Designing a minibinder against Ribonuclease VapC

A loop histidine, met by side chains from two helices of an 83-residue minibinder, marks this binding site on Ribonuclease VapC from Eisenbacteria bacterium. Nothing here is measured: all structures and binding effects are computational predictions.

Target sequence: MVAVDLSLLAYAVNRFAPEHPRAAGVLEDLANGGHPWALPWPALHEFLDLVTHPHAVARPLEPGDAWGFLERLIASPSAHPLGPTDRHGAVLAETLASPDAAGPGLATAVVLREHGVRELLSADRGMARFAFLTVRDPLREPWSPAAPPARRYRVLSPRPPRR

Starting binder: SIADKYKEKILELGKEYEEKGEIDKEALKELLLEMKDEFSEEEVNEIFTDVAKRMEEFGSSAIQILYYIYKQYERLLEEKRAQ

This is the structural model for those sequences.
């Protein structure tokens, strides 16, 4: 299961950002695909606050429009909204033991950790500080939710070894 | 102008975060304290609005870091009012 964060959500609604077409495309592919993917509730709340903010964004959305965007994503059969569990405090404390943990995206990282979600699509380089996440930036390199490509076999790059 | 100095400092912090994934928290706190002392709350809000517009016009990828910086400014205001 792969997750997305605030960075992709924000780019997907900002049609003036150069990253917009690719971010919107990634979310459309996830939402229309059959592979389960995660929407961390901390990222959804941060999105609502950010994109409607009168001073932190150049073109604030109306709150109903911002929620409407999230509601369409949540309605996808493959989407899994993830919230804090009763382990949230313990996982937060464990995560904060790292000296650089505090800062942007902490709540998202903690929710992903407590749910065992390890793969994150994010344009936020700061998310790489979380060692329990494998962070990929789909806005810098092509990414697809499709099944492993059997036809993309490379003769000089043997398949990963079986255990 | 004096306001332009602070706009450029905020942009520099945003660029550093985009490139390295790090923000100098000591520099951020010092910047916000200076802004609180130099400007009214309305003037600070105008500074952030101008930075947000510049980030969008130049295609900056750091829009979430500007929001984070603004939230730290709000926390600073709450701390000072409680003193």
């Amino acid at each position: 299961m792969v997750a997305v964060d605030l960075s992709l959500l924000a780019y997907a609604v900002n049609r003036f950002a150069p990253e917009h077409p690719r971010a919107a495309g990634v979310l459309e592919d996830l939402a229309n695909g059959g592979h389960p993917w995660a929407l961390p509730w901390p990222a959804l709340h941060e999105f609502l606050d950010l994109v409607t903010h009168p001073h932190a964004v150049a073109r604030p959305l109306e709150p109903g429009d911002a929620w409407g965007f999230l509601e369409r994503l949540i309605a996808s059969p493959s989407a899994h909204p993830l919230g804090p569990t009763d382990r949230h405090g313990a996982v937060l404390a464990e995560t904060l033991a790292s000296p650089d943990a505090a800062g942007p995206g902490l709540a998202t990282a903690v929710v992903l950790r407590e749910h065992g979600v390890r793969e994150l699509l994010s344009a936020d380089r700061g998310m790489a500080r979380f060692a329990f996440l494998t962070v990929r930036d789909p806005l810098r390199e092509p990414w697809s939710p499709a099944a492993p490509p059997a036809r993309r076999y490379r003769v000089l790059s043997p398949r990963p070894p079986r255990r | 102008s004096i306001a332009d100095k602070y706009k450029e400092k905020i942009l520099e912090l945003g660029k550093e975060y985009e490139e390295k994934g790090e923000i100098d928290k000591e520099a951020l706190k010092e910047l916000l304290l200076e802004m609180k002392d130099e400007f009214s709350e309305e003037e600070v809000n105008e500074i952030f609005t101008d930075v947000a517009k510049r980030m969008e016009e130049f295609g900056s990828s750091a829009i979430q870091i500007l929001y984070y910086i603004y939230k730290q400014y709000e926390r600073l205001l709450e701390e000072k009012r409680a003193q």

That histidine is target H55, which initially meets binder N45, F48 and T49 on helix 3 and Y70 on helix 4. Below, residues belong to the binder unless marked as the target's. Each mutant is made from and compared with the parent, the best design so far, and its mutations carry forward only if it replaces that parent.

1. Problem: V51 and F58 on helix 3 make no lasting target contact, while I63 on helix 4 grazes target N14 and L50. Determine whether predicted binding rises after V51A, F58Q and I63F. Solution: No, it falls. F63 rests against target A10, Y11 and L50, but K71 loses its salt bridge to target D49. That loss may outweigh the added packing, though no single mutation can be blamed.

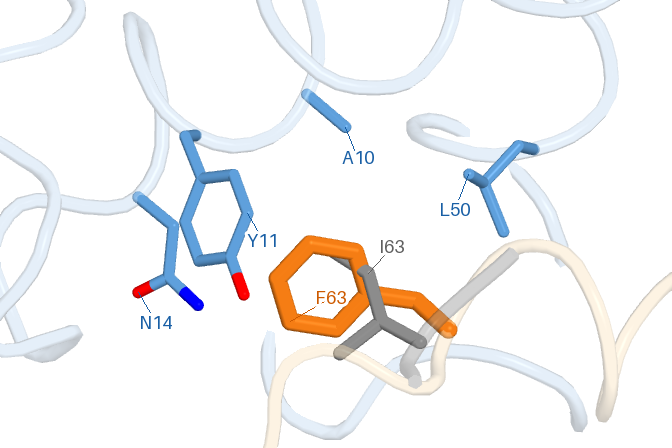
I63F is shown with the old side chain gray, the new one orange, and target A10, Y11, N14 and L50 blue. The close-ups each come from a single predicted structure, whose polar contacts are dashed; the text goes by what most predictions agree on, which may be fewer bonds.

2. Problem: Loop residue S61 meets target Y11 through packing and a backbone hydrogen bond. Y67 on helix 4 hydrogen-bonds to target D49 and lies against target L50, H53 and A56. Suppose S61F and Y67F are introduced: what happens to binding? Solution: Predicted binding decreases. F61 only skims target Y11. F67 keeps its packing but lacks the hydroxyl that bonds to target D49, and the K71 salt bridge also goes, suggesting that this carboxylate needs polar partners.

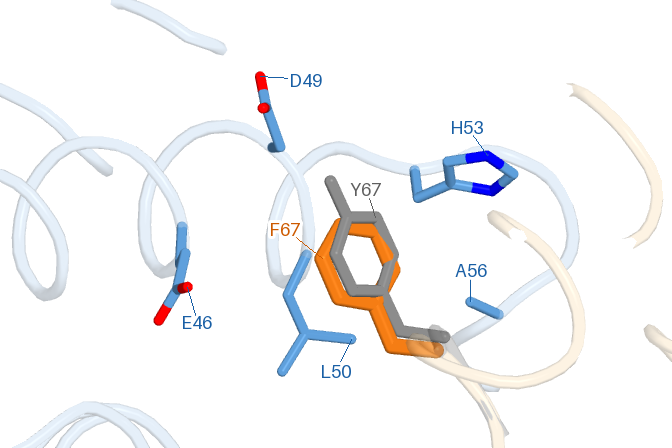
Y67F is shown among target E46, D49, L50, H53 and A56.

3. Problem: Y17 on helix 1 hydrogen-bonds to target D124 and contacts target P104 and G126, while Y68 on helix 4 covers target G103 and P104. What would you expect Y17F and Y68R to do to binding strength, if anything? Solution: Probably weaken it, by the prediction. R68 stays against target P104 and forms a salt bridge with target D124, which F17 now hardly reaches. The new charge pair apparently cannot replace what the tyrosines provide.

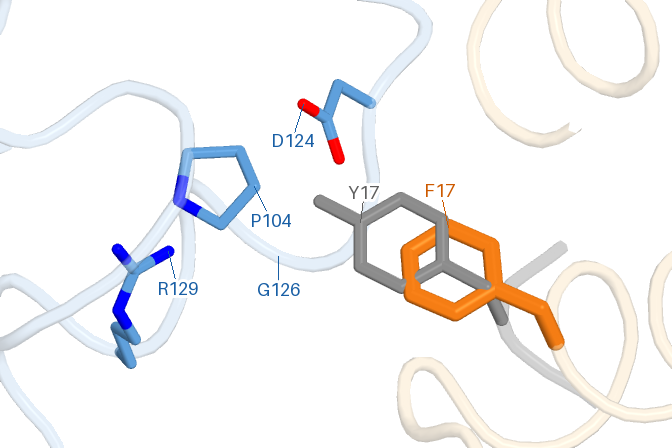
Y17F appears beside target P104, D124, G126 and R129.

4. Problem: Neither I2 on helix 1 nor A27 on helix 2 has a stable target contact. Determine whether predicted binding rises after I2K and A27E. Solution: No, it stays about flat. Neither new charge engages the target, which probably explains the lack of effect, and the parent is retained.

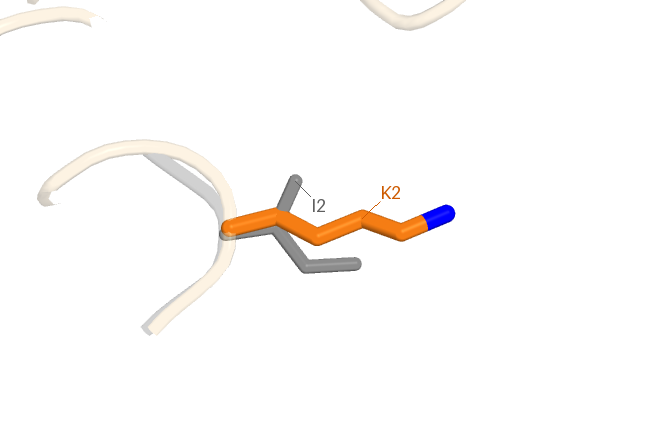
I2K is shown with no target residue near enough to draw.

5. Problem: Y17 sits against target P104, D124 and G126, and K25 on helix 2 hydrogen-bonds to the backbone of target A102. If Y17A and K25W are introduced, what happens to binding? Solution: Predicted binding decreases sharply. The binder cannot be placed reliably, so its new contacts are unknown. Removing the tyrosine's ring and hydroxyl is a plausible cause, but the bulky tryptophan may contribute.

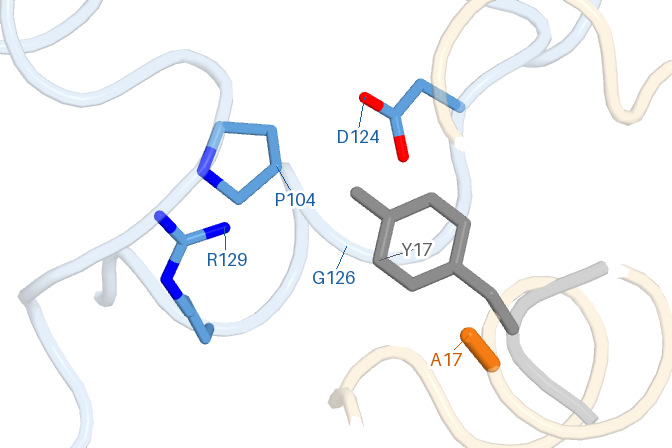
Y17A is drawn with target P104, D124, G126 and R129.

6. Problem: Loop residue G21 brushes target R125 and G126, as I63 does target N14 and L50. What would you expect G21E and I63F to do to binding? Solution: They are predicted to weaken it greatly. E21 forms a salt bridge with target R125, and F63 meets target A10, Y11 and L50. However, Y17 loses its packing with target P104 and G126, and L66 with target A56. A side chain at position 21 may push the neighbouring helix out of place.

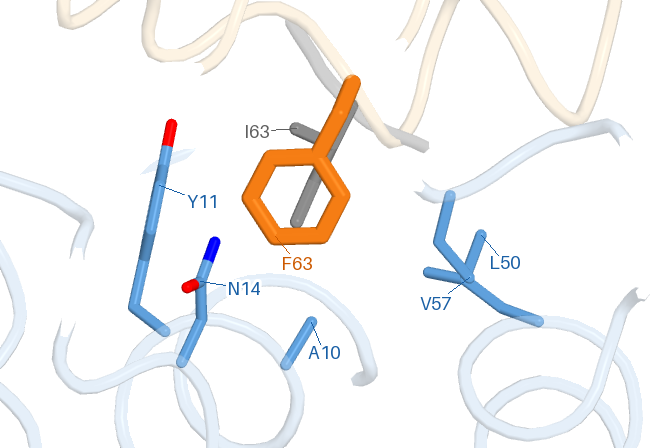
I63F is shown near target A10, Y11, N14, L50 and V57.

7. Problem: Y17 bonds to target D124, E19 on helix 1 skims target R125, and I63 grazes target N14 and L50. Determine whether predicted binding rises after Y17W, E19Q and I63L. Solution: No, it falls. W17 reproduces the tyrosine's contacts, while Q19 and L63 touch the target only lightly. The links from K25 to target A102 and from K71 to target D49 disappear, perhaps because the larger ring shifts the binder.

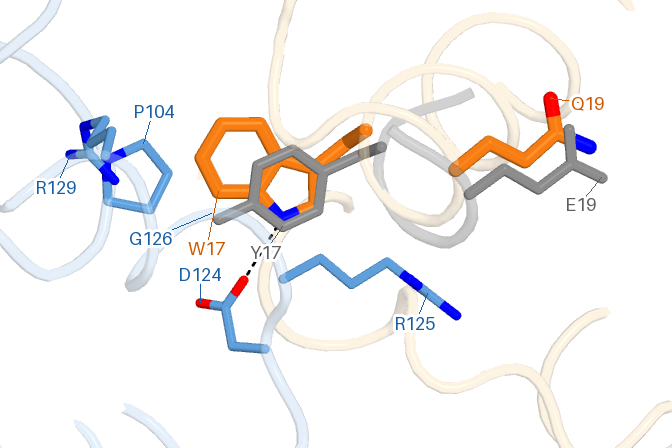
Y17W and E19Q appear with target P104, D124, R125 and G126.

8. Problem: A52 on helix 3 nestles against target A56 and V57, and loop residue A62 just reaches target Y11. Suppose A52G and A62G are introduced: what happens to binding? Solution: Predicted binding decreases steeply. Neither glycine holds a target contact, and packing is lost between E56 and target F16 and between Y67 and target A56. Glycine probably costs both hydrophobic contact and backbone rigidity.

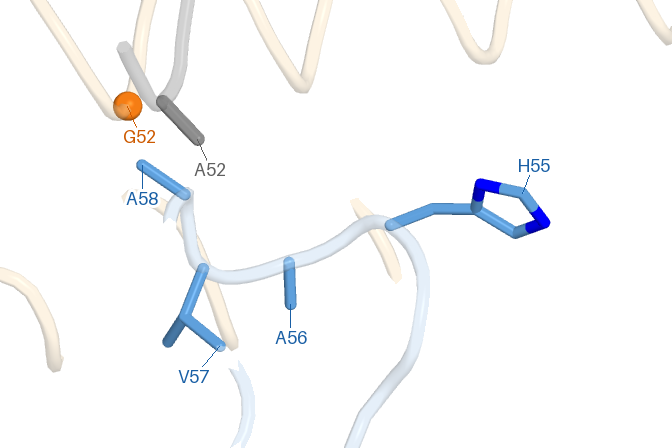
A52G is shown beside target H55, A56, V57 and A58.

9. Problem: G21 lightly contacts target R125 and G126, and E74 on helix 4 brushes target H53. What would you expect G21Q and E74T to do to binding? Solution: Weaken it greatly, according to the prediction. Q21 presses against target R125 and G126, and T74 has no lasting contact. Y67 loses packing with target H53 and A56, and K25 its bond to target A102. The loop may need glycine's small size or flexibility, although G21Q is not tested alone.

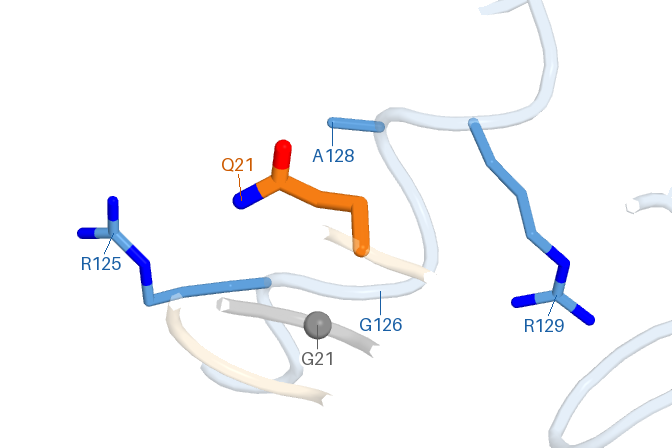
G21Q is drawn with target R125, G126, A128 and R129.

10. Problem: G14 on helix 1 and A27 lack stable target contacts, and I63 grazes target N14 and L50. Determine whether predicted binding rises after G14V, A27E and I63F. Solution: Yes, it rises, and this mutant becomes the parent. F63 now lies against target V57, unlike in mutants 1 and 6, while V14 and E27 stay off the interface. Helix 3 loses some contacts, including the backbone hydrogen bond from T49 to target H55. The ring's new hydrophobic seat may help, or valine may firm up the binder's fold, but neither effect is isolated.

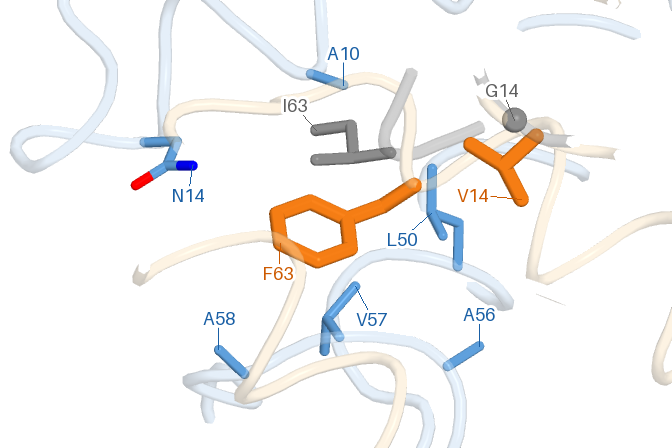
I63F and G14V are shown with target L50, A56, V57 and A58.

11. Problem: Y17 bonds to target D124, its neighbour E18 makes a backbone hydrogen bond with target R125, and I65 on helix 4 skims target P104. If Y17L, E18D and I65N are introduced, what happens to binding? Solution: Predicted binding decreases. L17 and N65 hold no target contact, and D18 scarcely reaches target R125. Although S61 gains hydrogen bonding to target Y11, that probably cannot offset the loosened hold of helix 1.

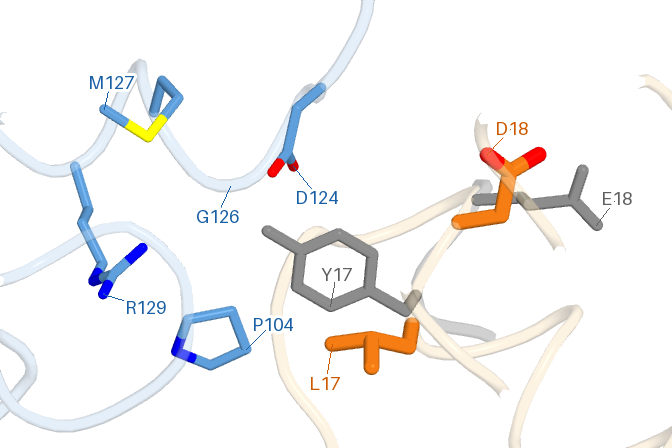
Y17L and E18D appear near target P104, D124, G126 and R129.

12. Problem: G21 brushes target R125 and G126, while S61 lies against target Y11 and hydrogen-bonds to target E19. What would you expect G21E and S61A to do to binding? Solution: They are predicted to weaken it greatly. E21 again pairs with target R125, and Y17 again slips off target P104. A61 keeps its packing but loses the hydrogen bond. Three large losses with different accompanying mutations point to replacement of G21 as the likely cause.

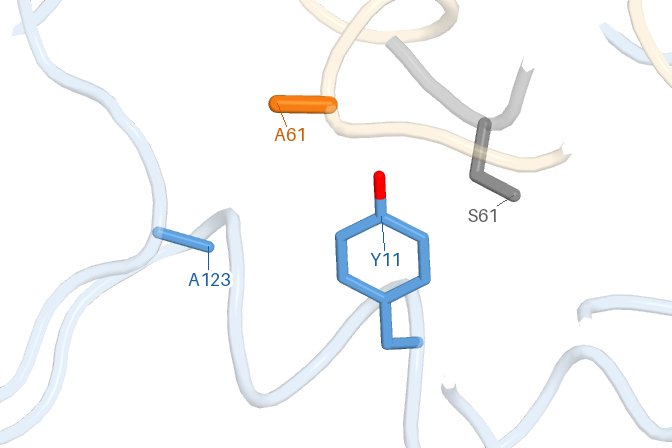
S61A is shown with target Y11 and A123, the old binder overlaid on the new pose.

13. Problem: E8 on helix 1 makes no lasting target contact, and I65 just reaches target P104. Determine whether predicted binding rises after E8Q and I65V. Solution: Yes, it rises, and both mutations pass into the new parent. Neither Q8 nor V65 engages the target consistently, so the contacts do not explain the gain.

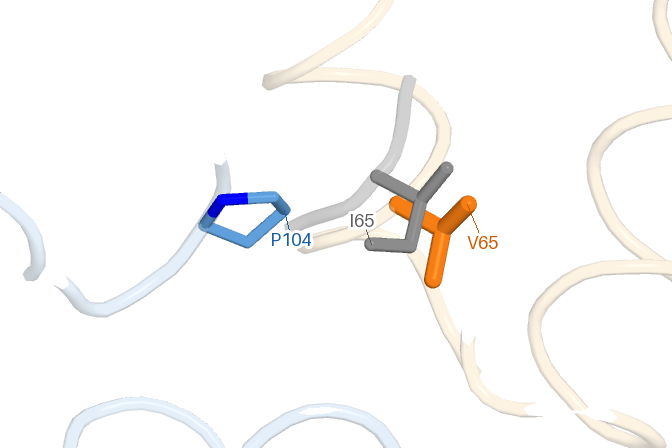
I65V is drawn with target P104.

14. Problem: Y17 contacts target P104 and D124. On helix 4, Q64 rests on target L6 and S7, and K71 forms a salt bridge with target D49. Suppose Y17D, Q64D and K71T are introduced: what happens to binding? Solution: Predicted binding decreases sharply, and no dependable arrangement of the complex emerges. Adding carboxylates and removing a lysine probably suits the acidic target D49 and D124 poorly, and the shorter side chains offer less packing.

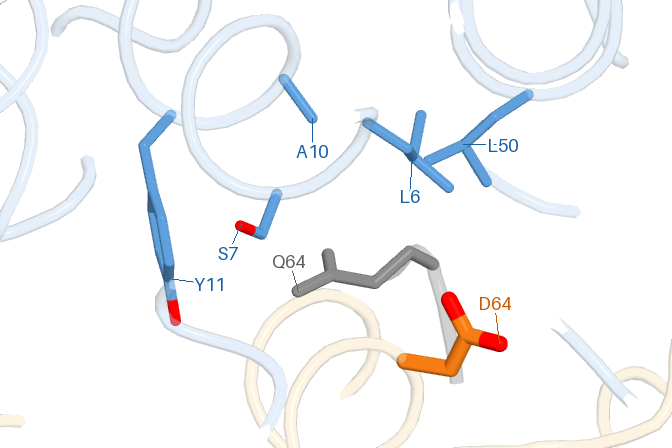
Q64D appears among target L6, S7, A10, Y11 and L50.

15. Problem: F48 lies against target H55, F63 against target V57 and A58, and Y68 against target G103 and P104. What would you expect F48M, F63A and Y68W to do to binding? Solution: Weaken it greatly, by the prediction. M48 and A63 make only glancing contacts, W68 keeps the tyrosine's partners, and K71 loses its salt bridge. Removing the phenyl rings from the target's histidine loop is a likely cause, though W68 may share responsibility.

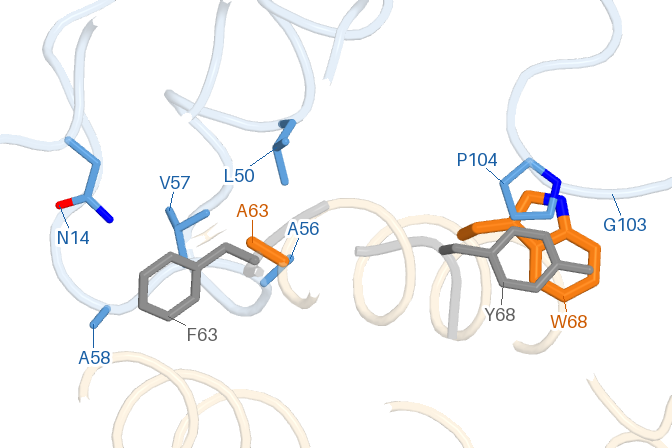
F63A and Y68W are shown with target V57, A58, G103 and P104.

16. Problem: E56 on helix 3 touches target A58 and forms a salt bridge with target R59. Y68 covers target G103 and P104, and K71 pairs with target D49. Determine whether predicted binding rises after E56H, Y68M and K71Y. Solution: No, it falls steeply, leaving the binder's position uncertain. The charges behind both salt bridges are removed together, which plausibly costs the binder its orientation.

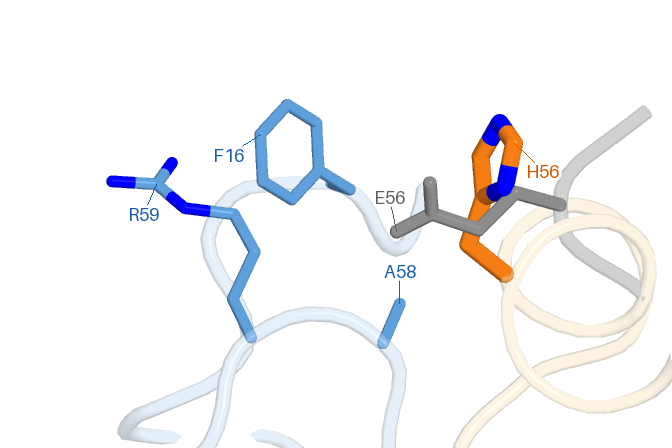
E56H is drawn beside target F16, A58 and R59.

17. Problem: N45 rests on target H55, Y67 fits among target D49, L50, H53 and A56, and Y68 covers target G103 and P104. If N45T, Y67T and Y68W are introduced, what happens to binding? Solution: Predicted binding decreases greatly, with no trustworthy placement of the binder. Threonine is probably too short to fill the space of Y67 and reach target D49, though the other mutations may also matter.

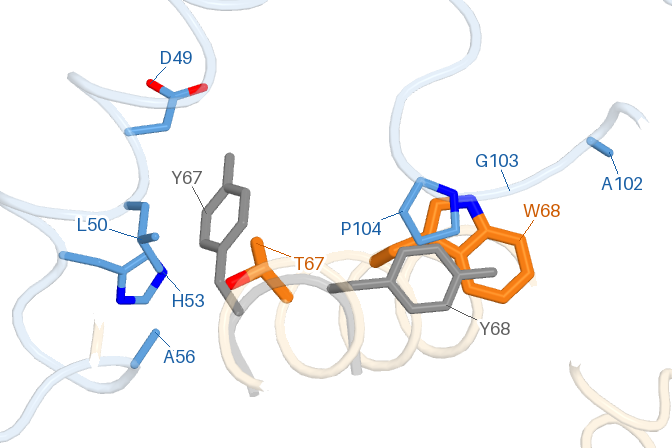
Y67T and Y68W appear with target D49, L50, H53, A56, G103 and P104.

The best design overall is mutant 13, which carries E8Q, G14V, A27E, I63F and I65V. It is predicted to bind better than the start, with a confidently modelled interface.

Final binder: SIADKYKQKILELVKEYEEKGEIDKEELKELLLEMKDEFSEEEVNEIFTDVAKRMEEFGSSAFQVLYYIYKQYERLLEEKRAQ

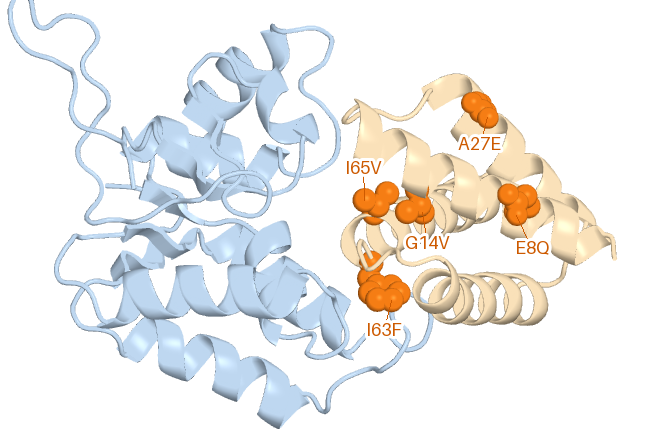
The final complex shows the target pale blue, the binder pale orange, and side chains that differ from the start as orange spheres.

The predictions favor a binder that surrounds the target's histidine loop. N45, F48, T49 and Y70 meet target H55, while the small A52 and the larger hydrophobic F63 and L66 cover target A56 to A58. Phenylalanine at 63 accompanies a gain only where it rests on target V57. Tyrosine is favored at 17 and 67, where the rings pack and the hydroxyls can bond to target D124 and D49 respectively, and Y68 adds a flat surface against target G103 and P104. Complementary charges complete the interface: an acid at 56 for target R59 and a base at 71 for target D49.

Because every mutant combines mutations, these preferences remain inferences. The predictions argue against replacing G21, even to gain a salt bridge, against putting glycine at 52 and 62 together, and against stripping away the aromatic rings or charge pairs. A new contact is favored only when the rest of the interface can accommodate it.